Biochemist: What is the target, and where does the binder sit?

Structural biologist: It is a clan AA aspartic protease from the TACK group, possibly just one domain. The site consists mostly of loops, with some strand and helix residues alongside.

Biochemist: The target sequence is: MGIRVRVRIVVGERSLETSALLNSGFESDEPDVCIPVALARRLGLWPPQEVRGEDAFTAGGEVTLYVLSAQARIQLLAGGEVKSEAACVLVVNPYVDEVLLSDYVMDELGVVALSFRRGLWRHASDPPSTVRESEKPEYW

Our starting nanobody is: QLQLVESGGGLVQAGGSLRLSCTASGSIYNMGWFRQGPGKEREFVAVIKLRSGRTYYVDSVKGRFTISRDNAKNTLYLQMNSLKSEDTAVYYCAAVTEDNLMKFYWGKGTRVTVSS

Co-folded model of the target and the binder:
Amino acid sequence: MGIRVRVRIVVGERSLETSALLNSGFESDEPDVCIPVALARRLGLWPPQEVRGEDAFTAGGEVTLYVLSAQARIQLLAGGEVKSEAACVLVVNPYVDEVLLSDYVMDELGVVALSFRRGLWRHASDPPSTVRESEKPEYW
Amino acid sequence: QLQLVESGGGLVQAGGSLRLSCTASGSIYNMGWFRQGPGKEREFVAVIKLRSGRTYYVDSVKGRFTISRDNAKNTLYLQMNSLKSEDTAVYYCAAVTEDNLMKFYWGKGTRVTVSS
Repeated sequence: MGIRVRVRIVVGERSLETSALLNSGFESDEPDVCIPVALARRLGLWPPQEVRGEDAFTAGGEVTLYVLSAQARIQLLAGGEVKSEAACVLVVNPYVDEVLLSDYVMDELGVVALSFRRGLWRHASDPPSTVRESEKPEYW
Repeated sequence: QLQLVESGGGLVQAGGSLRLSCTASGSIYNMGWFRQGPGKEREFVAVIKLRSGRTYYVDSVKGRFTISRDNAKNTLYLQMNSLKSEDTAVYYCAAVTEDNLMKFYWGKGTRVTVSS
């Protein structure tokens, strides 16, 4: 379970909308947005011509993630409007099926998690009584 | 905790075939294979998306490698055909779980050596 929000990913003149998962385990000092291969392909970014592999360390070892050099932006959508926007770094992980937001991007977009278990959140600019519900997942 | 156990590596002549297996002891979101050749970084080889059955491969193995899963045995396979010397590597089973999709779990690896 988790909190999903509607976003638009913009790279140059291309864009697409999708549900994105707020993942508390996706901690970063960079504005990382993790995307599936299929989504990267739709944006014209796969296979990458200029890619730098990054190792991720787990209890069992290392993994290489594909950090894309393309300049990207991510927009939070609410009520059919752009609520906020941030620059982001697209990272392709072949093992994921949906877009994942790093905690850095979550903060930059102003998303405040209220309950991960219940899928409840609000935007930092929302009136205090506003509680928003998670979007449905969108798989690629 | 999730455990991944590979088998099936070995020495094979170029043009030959091998079948790798990986058995998982736990709940898995998606799983697949990476490999690390001599002096190289670990690279993605193949993944199977367990919910949809969709597969993705690195370009250098497309048409030669086939990833598949036996759900009844919780076992992942990598059928490797038309092997080339550049396929020589330690092959690692890899998996992610629902609680953190950015955290990879790894097997200990199985060595594949392709002789010319």

How should I read the comparisons?

Structural biologist: All structures and binding changes here are computational predictions rather than observations. Numbering runs sequentially along each chain, without an antibody scheme. Each mutant is compared with the parent sequence, the best design up to that point.

Biochemist: What does p.Lys49Leu/p.Phe104Tyr do to the nanobody?

Structural biologist: Lys49 forms a salt bridge with target Asp97 and hydrogen-bonds to the target's Val96 backbone, while Phe104 rests against target Val63, Asn93 and Tyr95. The mutant scores far above the start and becomes the parent sequence. Leu49 now meets target Tyr95, and Tyr104 hydrogen-bonds to Asn93. Elsewhere, binder Tyr29 reaches Asp97, and binder Lys62 no longer sits near the like-charged target Arg41. Better enclosure of Tyr95 may help, but neither mutation is tested alone.

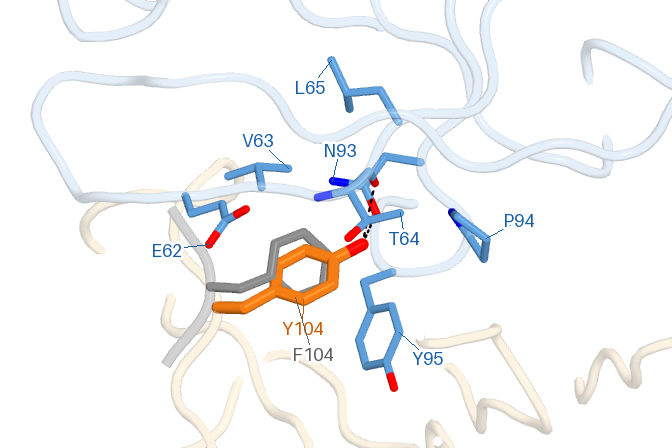
The p.Phe104Tyr site, with the old side chain gray, the new one orange and target residues, including Val63, Asn93 and Tyr95, blue. These views use one predicted model apiece and draw its polar contacts as dashes; the discussion ignores those that don't recur across predictions.

Biochemist: What about p.Tyr104Thr?

Structural biologist: Tyr104 lies against target Val63 and Tyr95 and bonds to Asn93. Predicted binding is greatly reduced, and the mutant cannot be placed reliably on the target. Threonine keeps a hydroxyl but is probably too short to cover the surface that the ring does.

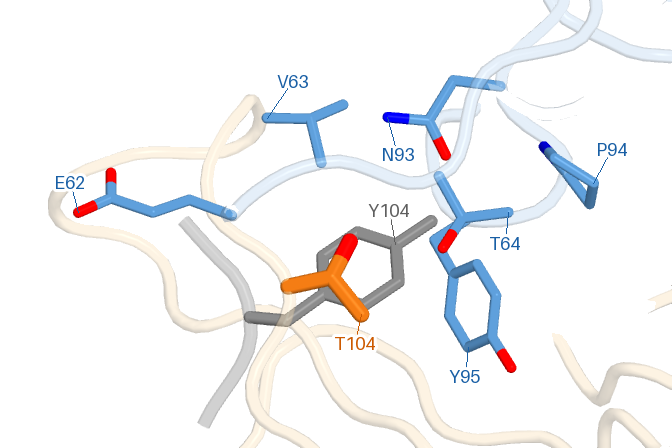
The p.Tyr104Thr mutation beside target Val63, Asn93 and Tyr95.

Biochemist: And p.Arg54Leu/p.Tyr104Phe?

Structural biologist: Arg54 hydrogen-bonds to the backbone of target Trp140, and Tyr104 has the contacts just described. Predicted affinity increases, so both mutations are carried forward. Leu54 only grazes Trp140, Phe104 retains Val63 and Tyr95, and binder Trp106 gains a hydrogen bond to target Glu62. The ring at 104 seems to matter more than its hydroxyl, although the gain could come from either mutation.

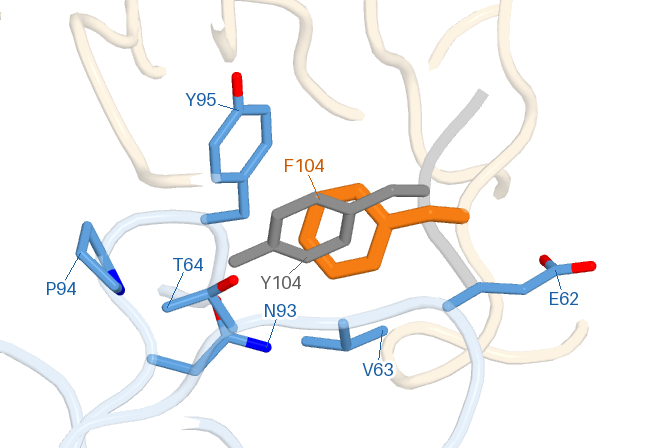
The p.Tyr104Phe mutation with target Glu62, Val63, Asn93 and Tyr95.

Biochemist: How does p.Gly32Tyr/p.Phe104Ile fare?

Structural biologist: Gly32 lightly brushes target Tyr95, and Phe104 contacts both that ring and target Val63. The calculation strongly disfavors this mutant and gives no dependable binding arrangement. Tyrosine may crowd the space that glycine leaves open, or branched isoleucine may be a poor substitute for a flat ring.

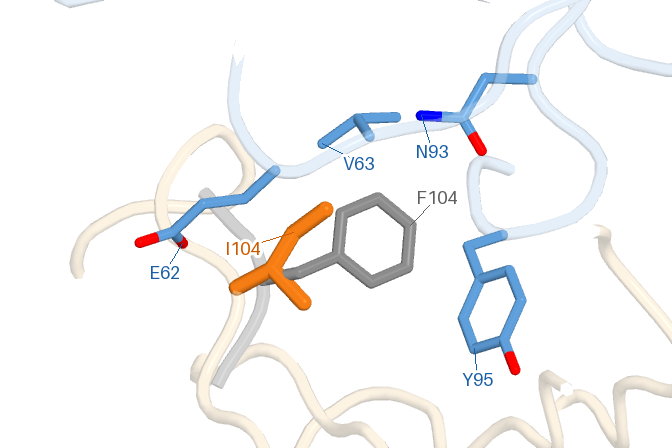
The p.Phe104Ile mutation, overlaid on the earlier design's pose, near target Val63 and Tyr95.

Biochemist: What happens with p.Leu49Phe/p.Met102Gly?

Structural biologist: Leu49 touches target Tyr95, while Met102 sits against a hydrophobic patch of target Phe26, Cys34 and Leu100. The mutant scores far below the parent sequence, and its placement is uncertain. Glycine removes the side chain covering that patch and may loosen the loop, though the bulkier Phe49 could also contribute.

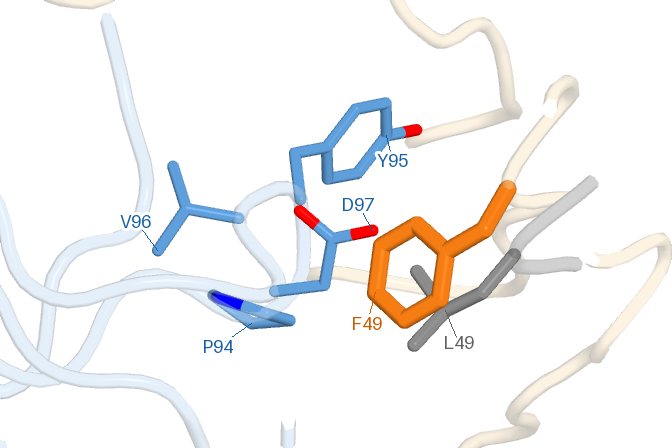
The p.Leu49Phe mutation beside target Pro94, Tyr95, Val96 and Asp97.

Biochemist: And p.Asn30Asp/p.Tyr56Phe?

Structural biologist: Asn30 hydrogen-bonds to the backbone of target Tyr95, and Tyr56 leans on Val37 in a target helix. Predicted affinity decreases sharply, with no trustworthy complex to inspect. Aspartate lacks asparagine's hydrogen-bond donor and would bring negative charge toward an acidic target loop. That is a plausible cause, but the lost hydroxyl at 56 may matter too.

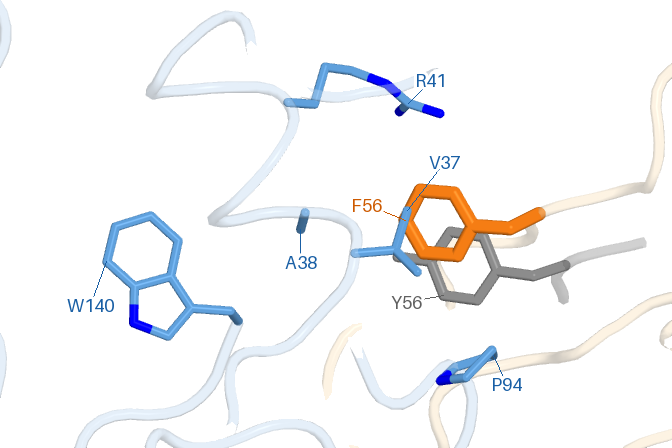
The p.Tyr56Phe mutation near target Val37, Ala38 and Arg41.

Biochemist: What about p.Asn30Val/p.Val47Ile?

Structural biologist: Asn30 makes that backbone bond, and Val47 contacts target Pro94 and Tyr95. This pair is far inferior by the score, and its binding geometry is unresolved. Valine's side chain cannot hydrogen-bond, and isoleucine may overfill a snug space, so either could be responsible.

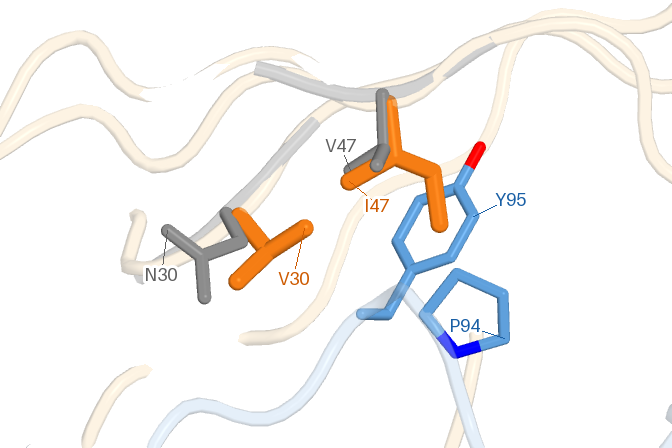
The p.Asn30Val/p.Val47Ile mutant, superimposed on the earlier design's pose, with target Pro94 and Tyr95.

Biochemist: How does p.Gly32Arg/p.Tyr56Pro compare?

Structural biologist: Gly32 just reaches target Tyr95, and Tyr56 covers target Val37. Predicted binding is severely reduced, and no convincing orientation emerges. Arginine may be too large for position 32, while proline removes an aromatic contact and could distort the nanobody's backbone.

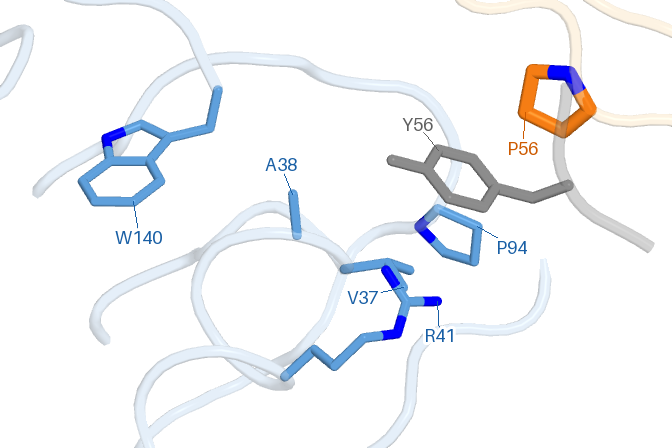
The p.Tyr56Pro mutation with target Val37, Arg41 and Pro94.

Biochemist: What does p.Ala94Leu do?

Structural biologist: Binder Ala94 touches target Tyr95. The mutant scores far below the parent sequence. Leu94 still reaches Tyr95, but that residue loses its hydrogen bond to the binder's Ala46 backbone and its contact with binder Val96. The bond from binder Trp106 to target Glu62 also goes. The larger side chain probably nudges the target ring out of its seat.

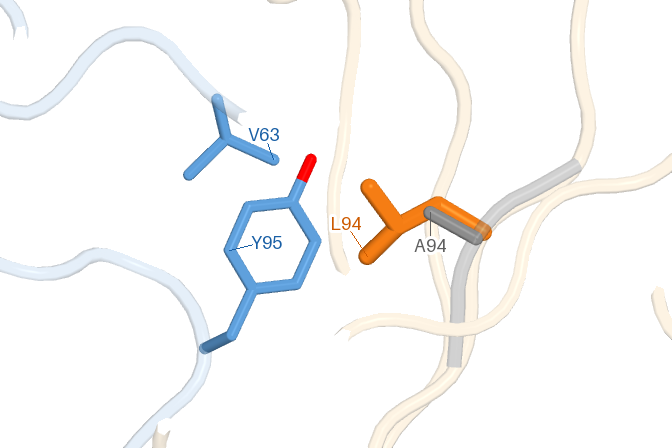
The p.Ala94Leu mutation beside target Val63 and Tyr95.

Biochemist: And p.Asp99Ser?

Structural biologist: Asp99 has no consistent contact with the target. Predicted binding is essentially unchanged, and the parent sequence stays. Serine finds no steady partner either, which probably explains why removing the charge matters so little.

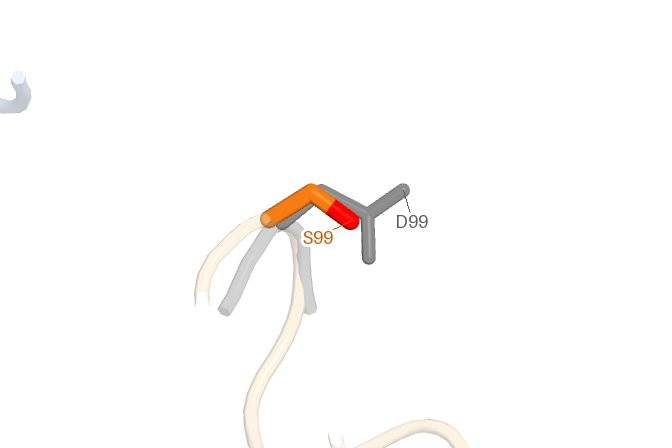
The p.Asp99Ser mutation, with no target residue close enough to draw.

Biochemist: What about p.Asn30Met?

Structural biologist: Asn30 supplies a hydrogen bond to the target's Tyr95 backbone. Its replacement is strongly disfavored by the calculation, leaving no reliable bound model. Position 30 changes alone here, which supports the idea that its short polar amide is needed and fits the aspartate and valine mutants too.

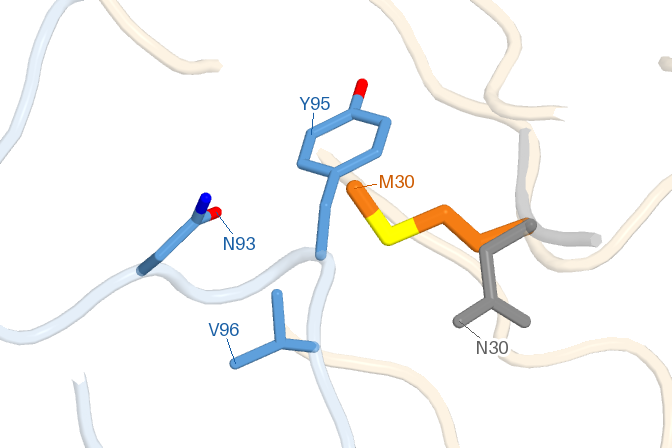
The p.Asn30Met mutation, laid onto the earlier design's pose, near target Asn93, Tyr95 and Val96.

Biochemist: How does p.Val96Ile fare?

Structural biologist: The binder's Val96 rests against target Tyr95. Predicted binding is improved, and this mutant becomes the parent sequence. Ile96 keeps that contact, and binder Phe44 picks up one with target Tyr66. The extra carbon may fill a little spare room while preserving valine's branched shape.

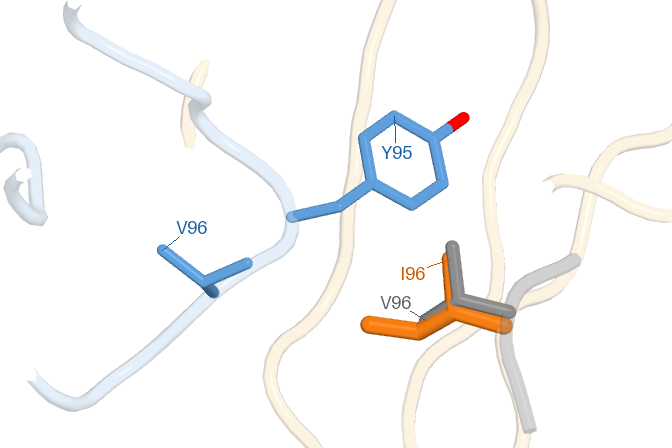
The binder's p.Val96Ile mutation beside target Tyr95 and Val96.

Biochemist: What happens with p.Arg51Trp?

Structural biologist: Arg51 forms a salt bridge with target Asp97 and lies against target Tyr139. Predicted affinity decreases greatly. Trp51 makes no lasting target contact. Although binder Phe104 gains target Asn93, binder Leu49 and Phe44 lose target Tyr95 and Tyr66, respectively. A neutral, rigid ring apparently cannot replace arginine's charge and reach.

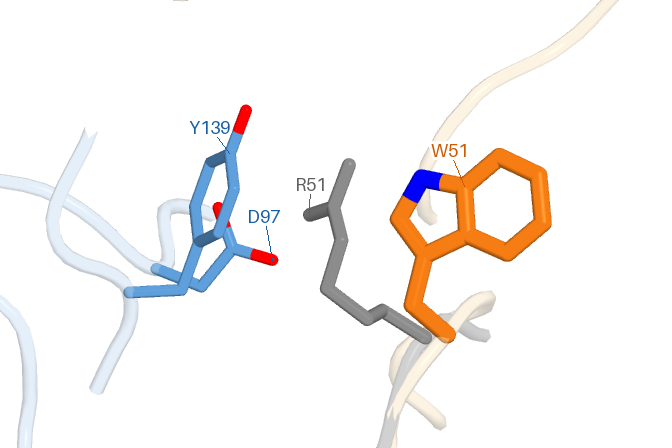
The p.Arg51Trp mutation with target Asp97 and Tyr139.

Biochemist: And p.Tyr29Glu?

Structural biologist: Tyr29 both rests on target Asp97 and hydrogen-bonds to it. The mutant is inferior by the score. Glu29 puts a negative charge near Asp97, so repulsion likely adds to the cost of the missing bond. Binder Asn100 also loses its hydrogen bond to target Asn23, and binder Phe44 parts from target Tyr66.

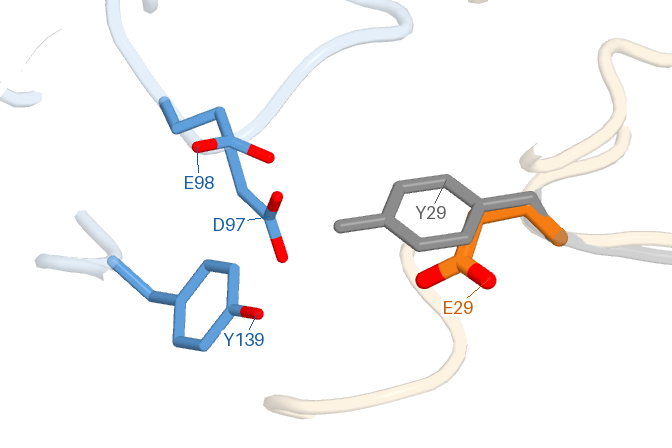
The p.Tyr29Glu mutation near target Asp97, Glu98 and Tyr139.

Biochemist: What does p.Ala94Ile give?

Structural biologist: Ala94 presents only a methyl group to target Tyr95. The mutant scores below the parent sequence. Ile94 keeps the contact, but the bond from the binder's Ala46 backbone to Tyr95 disappears, as it does with leucine. Binder Trp106 gains packing against target Glu62, while binder Phe44 and Met102 lose target Tyr66 and Cys34, respectively. Extra bulk again seems to disturb the fit.

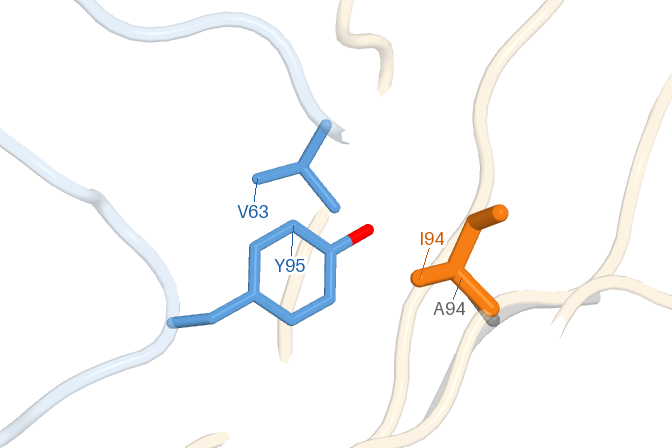
The p.Ala94Ile mutation beside target Val63 and Tyr95.

Biochemist: How about p.Tyr29Ile/p.Ile96Val?

Structural biologist: Tyr29 bonds to target Asp97, and Ile96 touches target Tyr95. Predicted binding is greatly reduced. Ile29 has no stable target partner, while binder Val96 still meets Tyr95. Binder Asn30 and Leu101 gain packing contacts, but binder Asn100 loses its bond to target Asn23. Valine is already the less favored choice at 96, and losing Tyr29 probably compounds that.

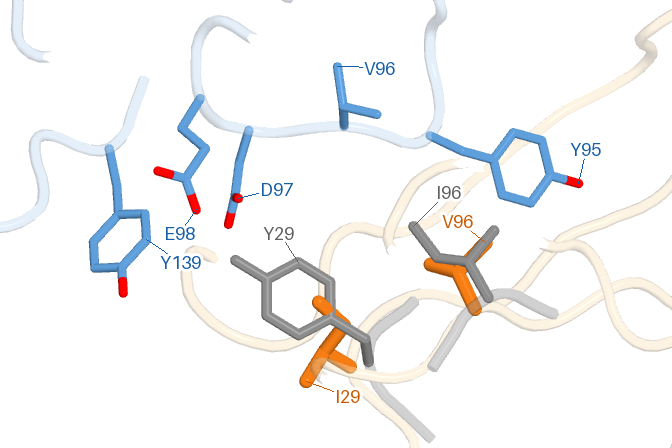
The p.Tyr29Ile/p.Ile96Val mutant with target Tyr95, Asp97 and Glu98.

Biochemist: Which design is best overall?

Structural biologist: The one carrying p.Lys49Leu/p.Arg54Leu/p.Val96Ile, with position 104 back at phenylalanine. It scores far above the start, and its interface is predicted with confidence.

Its sequence is: QLQLVESGGGLVQAGGSLRLSCTASGSIYNMGWFRQGPGKEREFVAVILLRSGLTYYVDSVKGRFTISRDNAKNTLYLQMNSLKSEDTAVYYCAAITEDNLMKFYWGKGTRVTVSS

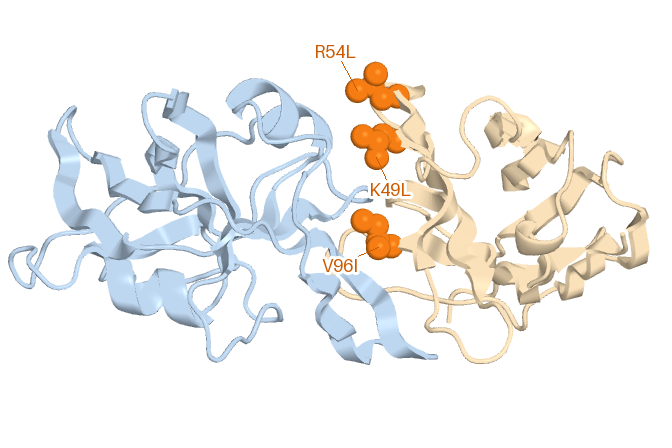
The whole final complex, with the target pale blue, the binder pale orange and side chains that differ from the start as orange spheres.

Biochemist: So what does this target want from a binder?

Structural biologist: The predictions favor a close-fitting, largely hydrophobic pocket around target Tyr95, lined by binder Phe34, Phe44, Val47, Leu49, Ala94, Ile96 and Phe104. They prefer small alanine at 94, isoleucine over valine at 96, and an aromatic ring at 104.

Around that pocket, they favor specific polar partners: binder Asn30 for the target's Tyr95 backbone, and binder Tyr29 and positively charged Arg51 for target Asp97. Binder Gly32, Tyr56 and Met102 also look worth keeping, the latter two for their hydrophobic contacts, though that evidence comes only from paired mutations.

The calculation argues against crowding the pocket, giving up those polar contacts, or placing negative charge beside target Asp97.